# A minibinder against the single-stranded DNA-binding protein of Holdemanella porci

A phenylalanine, set between a lysine and a threonine on a β-strand, marked this site on the single-stranded DNA-binding protein of Holdemanella porci. The binder was a helical miniprotein of 63 residues.

Target sequence, possibly one domain of the protein: MINRVILVGRLTKNPEIRKTPNGASICKFTLAVSRKVKAQGQPDADFISCVAWNKTADLMYQYLKKGSLIGIDGRLQTGKFTNNNGETIYTCDVMVESLQFLDKKEEAQNNDVNQEREMSYSEGGYPQW

Starting binder: ETLAEQLAGMSPEELARQYMYYLMYVGDDPSIRRLFEEAFRRHGLSPEEIKRLMDDFEPREAQ

Predicted complex (target, then binder):
């Protein structure tokens, strides 16, 4: 069935990373997505819960910070868990499949048209695209 | 009721889901991790079976 979410927004906090028992990386984050139309008595943005895994999570932790602008492409996933107080918490998260860095890099000099600052793939497909 | 009591009543699939969500929303705590490990062990799961259950929550790599 169709389930697709495409968002552009800013991180609300510095990314934090956690490891599963299998060694997979998890980055749970909230994306602030500005509303086109502001309504009185309502927030200016929607705060969307998102989860990134493995390489994507590592890239977020390595290169992003509070306020970073990113694009994400993913799917909604609902769930529930029991917290330490025995309460059931129902969740709805965007599971990130693709992430794009959208912040413009600061350039010291603007005579470089081929973006000579190629970063190694290990630093994770730098934004600009 | 306590987290330990609730875990005792869960199936292996529920335990894996619960633990992944715990990691996502609460974080990694050694005492909680031990509770989950004990719950999995009581079901008689091999380490490979536990890993397979946990892998089901990992999204497929995006192209």
């Amino acid at each position: 069935m169709i389930n697709r979410v495409i968002l552009v927004g800013r991180l609300t906090k510095n990314p934090e990373i956690r490891k599963t028992p299998n060694g997979a990386s998890i980055c749970k984050f909230t994306l602030a997505v500005s509303r086109k139309v502001k309504a009185q008595g309502q927030p200016d943005a929607d705060f969307i819960s998102c989860v990134a895994w493995n390489k994507t999570a590592d890239l977020m932790y390595q290169y992003l910070k509070k306020g970073s602008l990113i694009g994400i492409d993913g799917r909604l996933q609902t769930g529930k868990f029991t917290n330490n107080n025995g309460e059931t918490i129902y969740t709805c998260d965007v599971m990130v499949e693709s992430l794009q860095f959208l912040d413009k890099k600061e350039e010291a000099q603007n005579n470089d048209v081929n973006q000579e600052r190629e970063m190694s793939y290990s630093e994770g497909g730098y934004p600009q695209w | 009721e306590t987290l330990a009591e609730q875990l005792a009543g869960m199936s292996p699939e529920e335990l894996a889901r619960q633990y992944m969500y715990y990691l996502m929303y609460v974080g990694d705590d050694p005492s909680i991790r031990r509770l989950f490990e004990e719950a999995f062990r009581r079901h008689g799961l091999s380490p490979e079976e536990i890993k397979r259950l946990m892998d089901d929550f990992e999204p497929r790599e995006a192209q």

All structures and binding effects here were computed, not measured. Each mutant was built on the baseline, the best design up to that point, and compared with it. The starting binder could not be placed on the target with confidence.

## Helix 2 and the F81 strand

The first mutant, carrying Q18N, Y19W and Y21R, was predicted to perform better against the target than the starting binder. A defined pose emerged, with all three new residues on helix 2. Binder N18 lay against target F81 and hydrogen-bonded to both the backbone and side chain of T82, while binder R21 stretched along G79, K80 and F81. Binder W19 rested on target P21. Asparagine's short amide plausibly suited the polar groups of the strand, but no substitution could be credited alone. All three entered the baseline.

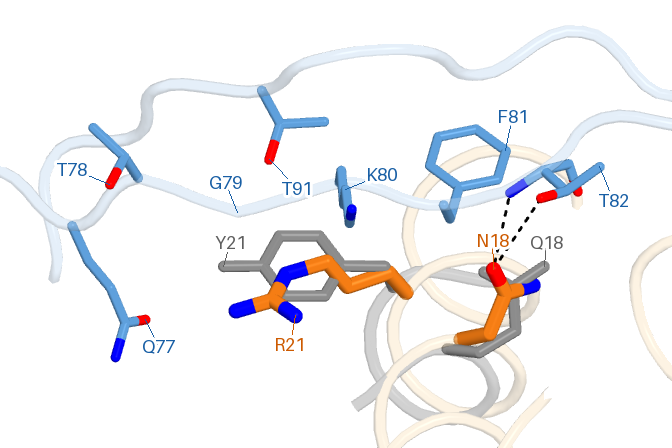
Y21R and Q18N beside target G79, K80, F81 and T82, with old side chains in gray, new ones in orange and target residues in blue. The close-ups each come from a single predicted structure, whose polar contacts are dashed; the text counts only contacts that most of the models share.

When Y25T and P59Y were applied, contact with the target was expected to weaken sharply. Binder Y25, on helix 2, had packed against target K28, F81, T91 and D93 and hydrogen-bonded to D93, and loop residue P59 had lain on target W53. The mutant had no reliable pose. Threonine was probably too short to replace tyrosine, although the loss of proline may also have mattered. Neither substitution was kept.

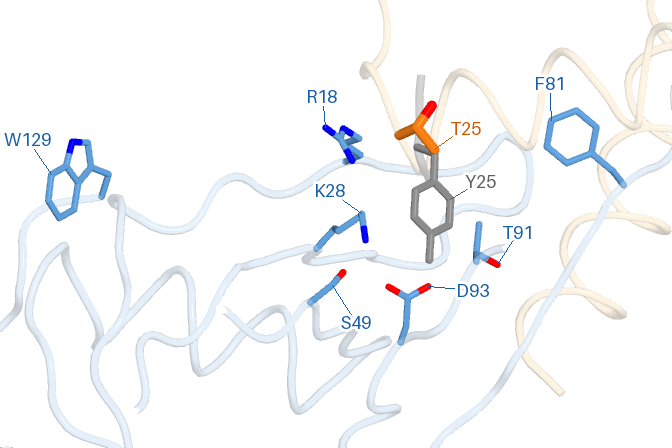
Y25T near target K28, F81, T91 and D93.

With L3E and I32L, predicted affinity worsened, and the pair was dropped. Binder L3 on helix 1 had touched target T82, and I32 on helix 3 had touched N84. No dependable pose remained to show what went amiss, but a charged glutamate may have been a poor replacement for a nonpolar contact.

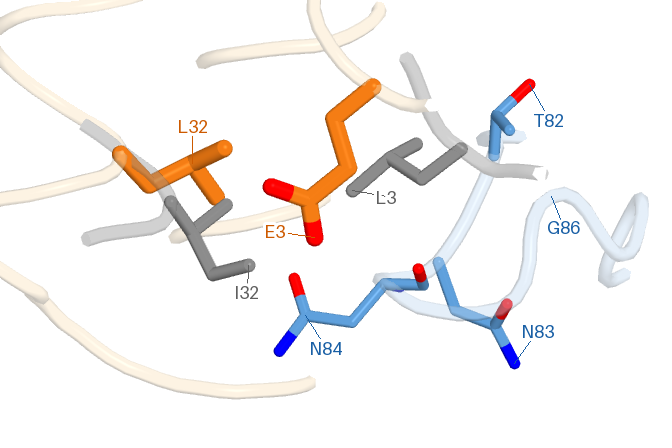
L3E and I32L near target T82, N83 and N84.

For the binder carrying Y25L and Q63D, the modelled association was disfavored relative to the baseline. The pose again became uncertain, and both substitutions were discarded. The binder's terminal Q63 had only grazed target K55, E97 and S98, so position 25 was the likelier cause. Leucine was hydrophobic but could not supply tyrosine's hydrogen bond to target D93.

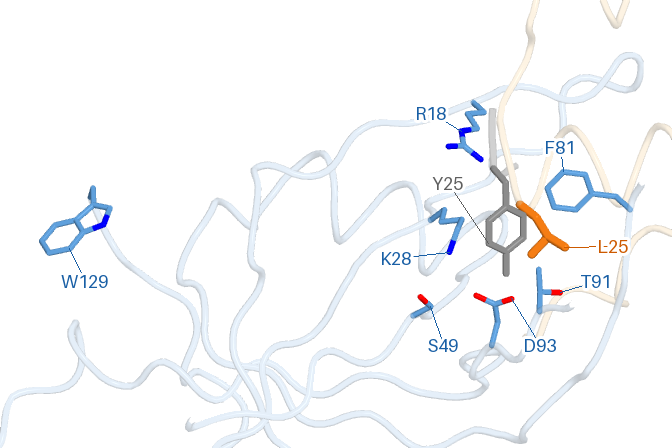
Y25L near target K28, F81, T91 and D93.

The Y25H and I32V mutant was predicted to bind better and became the baseline. Binder H25 retained the packing against target K28, F81 and T91 and the hydrogen bond to D93, which suggested that a smaller polar ring could do tyrosine's job. Binder V32 only brushed target N84, and W19 left target P21. With no contacts added, the source of the gain was unclear.

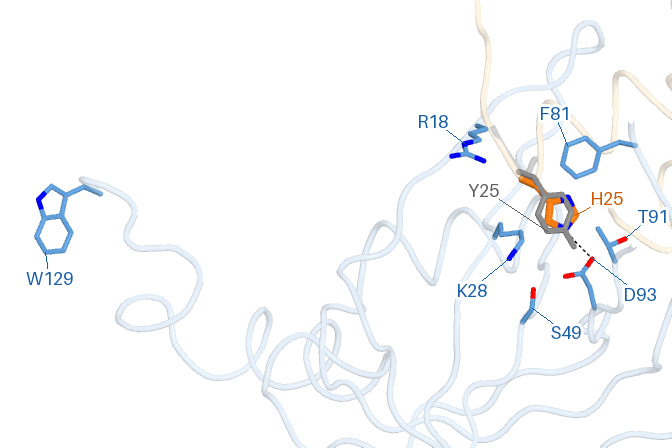
Y25H among target K28, F81, T91 and D93.

H25R with K51L was computed to perform far worse, and neither was retained. Binder H25 had bridged target K28, F81, T91 and D93, while K51 on helix 4 had packed against target N22 and bonded to it through its own backbone. The mutant could not be placed reliably. Arginine can pair with aspartate, but its length and its charge near target K28 may have told against it. K51L could equally have contributed.

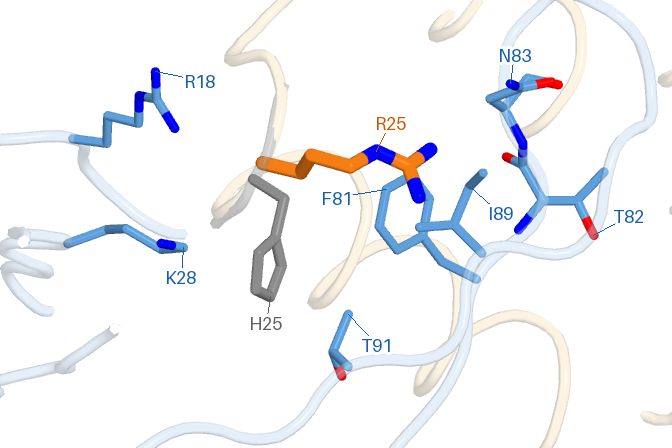
H25R, laid onto the earlier design's pose, near target R18, K28, F81 and T91.

## The face around target R18 and I26

When L23F and K51Q were applied, the modelled interaction strengthened, and both were carried forward. Binder L23 on helix 2 had offered only a backbone hydrogen bond to target R18. F23 kept that bond and added packing against R18, K19 and I26, its broad ring apparently suiting their nonpolar parts. Binder Q51 still touched target N22, without the earlier hydrogen bond. The gain came despite binder M20, M24 and M54 losing contact with target T20, W53 and P21, respectively.

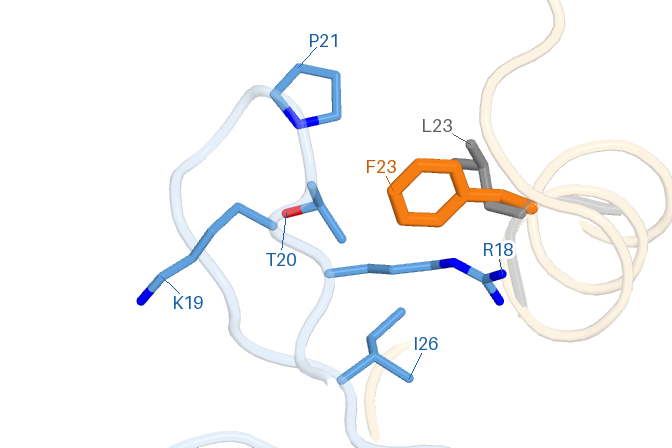
L23F beside target R18, K19 and I26.

Predicted affinity improved with M24I and E58Q, which joined the baseline. Like the methionine before it, binder I24 bonded to target R18 through its backbone and packed against I26 and V51, but it also reached K28. Its branched shape may have fitted this largely nonpolar patch more closely. Loop residue 58 stayed on target W53 while shedding its negative charge, and binder V32 settled against target N84.

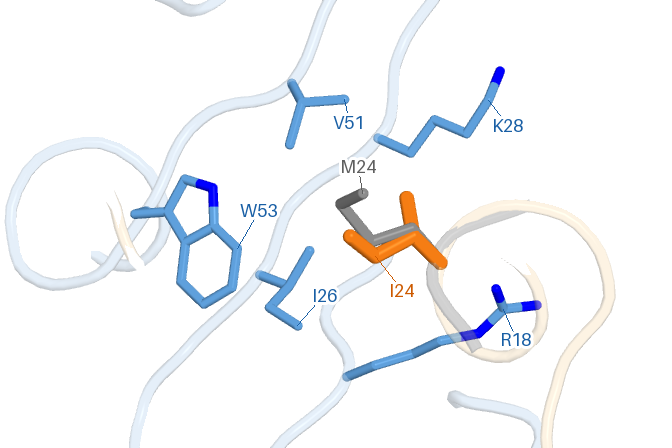
M24I among target R18, I26, K28, V51 and W53.

## Helix 1, the G86 turn and the target's tail

For the binder carrying Q6R, P47A and M54L, the computed association was on par with the baseline, which stayed unchanged. Binder Q6 on helix 1 had hydrogen-bonded to target T82 and the G86 backbone. R6 kept the G86 bond, packed against T82 and gained a bond to T88. On helix 4, L54 picked up target P21 and N22, while position 47 remained clear of the target. Binder W19, M20 and F23 gained contacts around target T20 and P21, but V26 lost its backbone bond to target R18 and D28 left target G125. These changes may have offset one another.

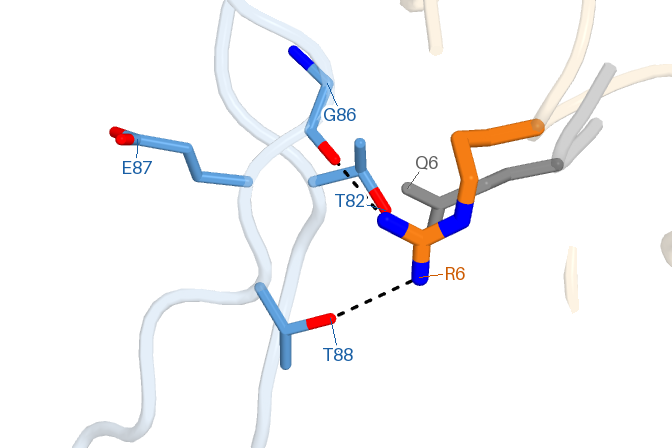
Q6R beside target T82, G86 and T88.

The Q6L and R21F mutant was predicted to bind worse and was set aside. Binder L6 touched target G86 but had no side-chain donor for glutamine's hydrogen bonds. F21 covered target G79 and F81 without arginine's contact to K80. The pose also shifted, with binder I24 exchanging target K28 for W53 and Y22 leaving N83. Two polar side chains had become nonpolar along a strand rich in polar groups, a plausible source of the decline.

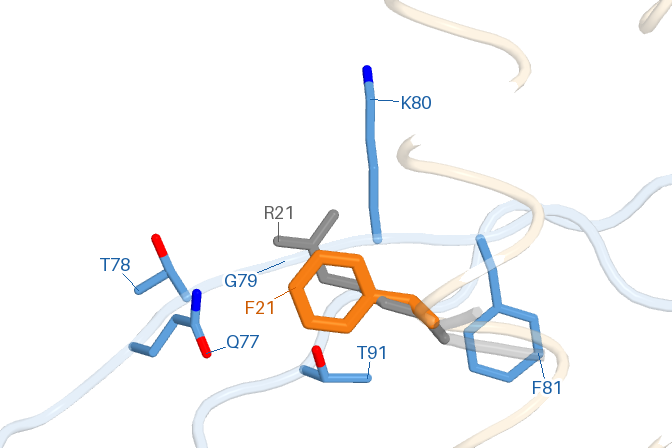
R21F beside target G79, K80 and F81.

Against the target, the Q6Y and A62K mutant was expected to perform far worse, and it was not kept. Binder Y6 rested on target T82 but made neither of glutamine's hydrogen bonds, perhaps because its rigid ring could not aim the hydroxyl suitably. K62, in the binder's terminal loop, gave up alanine's faint contact with target E97. Binder V32 and F57 also came away from target N84 and W53, respectively.

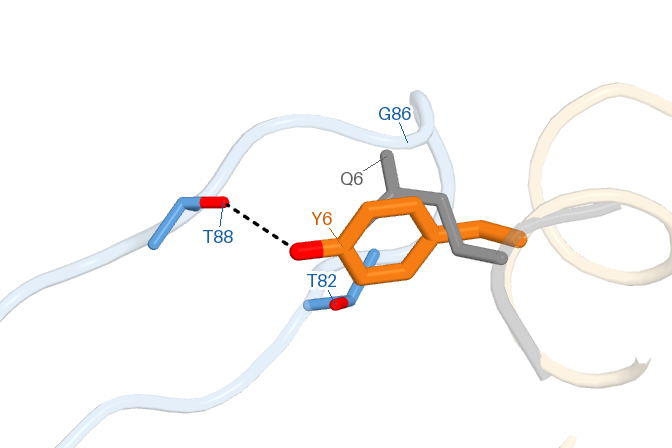
Q6Y near target T82, G86 and T88.

When Q6R was applied with E37L, modelled contact with the target strengthened, and this mutant became the baseline. Binder R6 again exchanged the T82 hydrogen bond for packing and bonded to target G86 and T88. On helix 3, E37 had made no lasting contact, whereas L37 just reached the target's terminal W129. Binder W19, M20 and F23 now packed against that tryptophan too, although Y22 left target N83 and D28 left G125. Because the earlier Q6R mutant had only matched the baseline, the leucine may have helped by creating a more hydrophobic seat for W129. Its effect was never isolated.

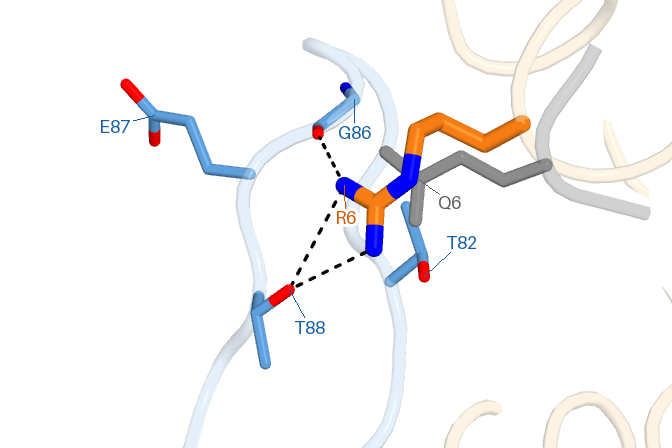
Q6R with target T82, G86, E87 and T88.

Predicted affinity fell steeply with T2F and V32Q, and both were dropped. Near the binder's N-terminus, T2 had grazed target G86, whereas F2 packed against N85. Q32 made fuller contact with target N84 than valine had. However, binder M20 and F23 moved off target W129 and toward T20 and P21, and V26 lost its backbone bond to target R18. The added bulk at the edge may have disturbed more valuable central contacts.

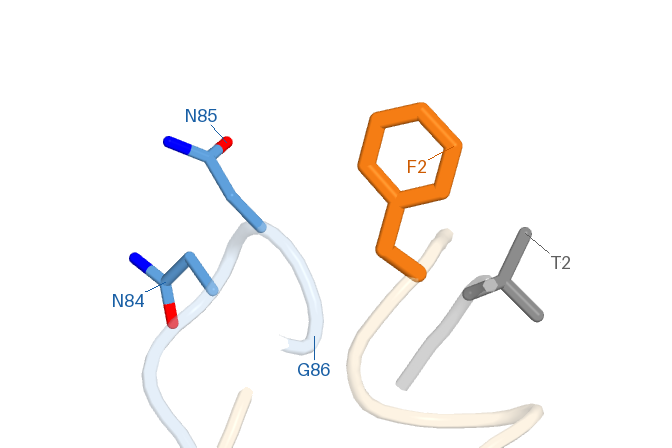
T2F near target N84, N85 and G86.

## The middle of helix 2

For the binder carrying N18K and I50V, the modelled association was strongly disfavored, so the baseline stood. Binder N18 had packed against target F81 and hydrogen-bonded to T82, while I50 on helix 4 had merely skimmed W129. No trustworthy pose survived. The lysine was the likelier cause, since a long chain that only donates hydrogen bonds could hardly imitate a compact amide that also accepts them.

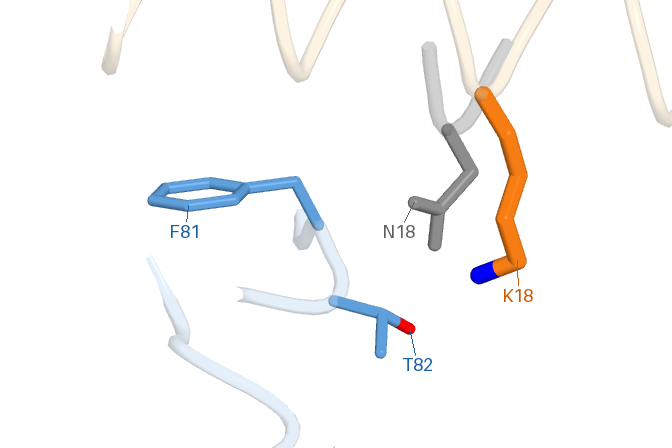
N18K near target F81 and T82.

The I24T and V26I mutant was predicted to bind much worse and was rejected. Both binder positions kept their backbone bonds to target R18, and I26 packed against target F81 as valine had. Binder T24 still touched target I26 and V51 but no longer reached K28, and its hydroxyl probably suited the nonpolar patch poorly. Binder M20 and F23 again lost target W129, with M20 turning to T20 and W53.

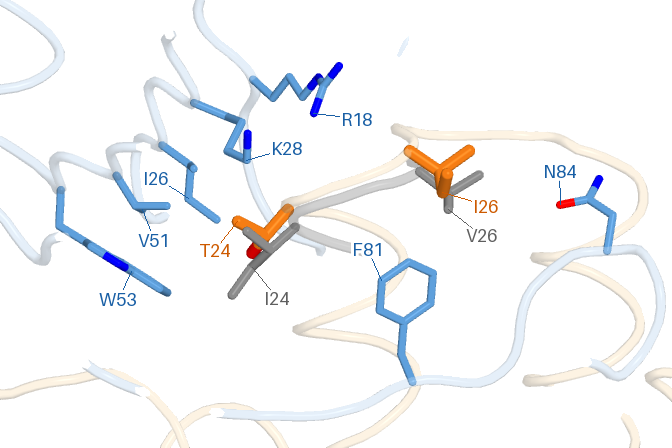
I24T and V26I near target R18, I26, K28, V51 and F81.

R21Y and I24M, which restored two starting residues, were computed to perform worse and were not kept. Binder Y21 matched arginine's packing and added hydrogen bonds to target Q77 and the T78 backbone. M24 kept its backbone bond to target R18 and its contact with I26, but traded K28 and V51 for W53. Binder W19, M20 and F23 all left target W129. These losses apparently outweighed the new bonds.

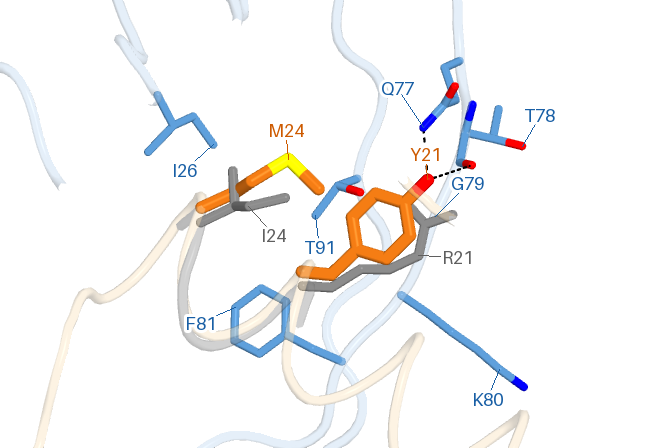
R21Y and I24M near target I26, Q77, T78 and F81.

## The assembled interface

The best design overall was the Q6R and E37L mutant, which also carried Q18N, Y19W, Y21R, L23F, M24I, Y25H, I32V, K51Q and E58Q. It had a confidently modelled interface and was predicted to bind far better than the start.

Final binder: ETLAERLAGMSPEELARNWMRYFIHVGDDPSVRRLFLEAFRRHGLSPEEIQRLMDDFQPREAQ

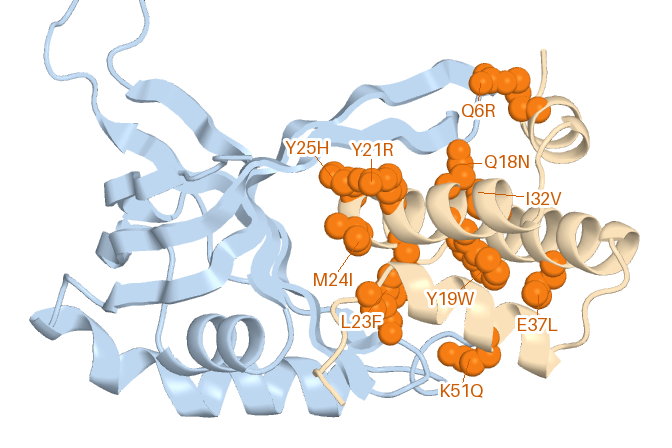
The whole final complex, with the target in pale blue, the binder in pale orange and side chains that differ from the start as orange spheres.

## What the target wanted

Substitutions always came in groups, so preferences at single positions remained inferences. The predictions favored an interface carried by helix 2, with binder N18, R21, Y22, H25 and V26 gathered around target F81. Position 18 suited a short amide bonding to target T82, position 21 arginine, and position 25 a polar ring bonding to target D93. Binder F23 and I24 supplied aromatic and branched nonpolar surface around target I26, while the backbone at positions 23, 24 and 26 bonded to target R18.

Around this core, the models favored a flexible hydrogen-bond donor at binder position 6 for the target's G86 backbone, and a nonpolar L3 against target T82. Binder Q58 and P59 covered target W53. A hydrophobic group of binder W19, M20, F23 and M54 held target W129, though contacts with a possibly mobile chain end deserved caution.

The predictions disfavored mutants with lysine at binder position 18, threonine, leucine or arginine at 25, threonine or methionine at 24, phenylalanine or tyrosine at 21, and leucine or tyrosine at 6. Extra contacts at the rim were not favored when they came at the expense of those with target R18, K28 or W129.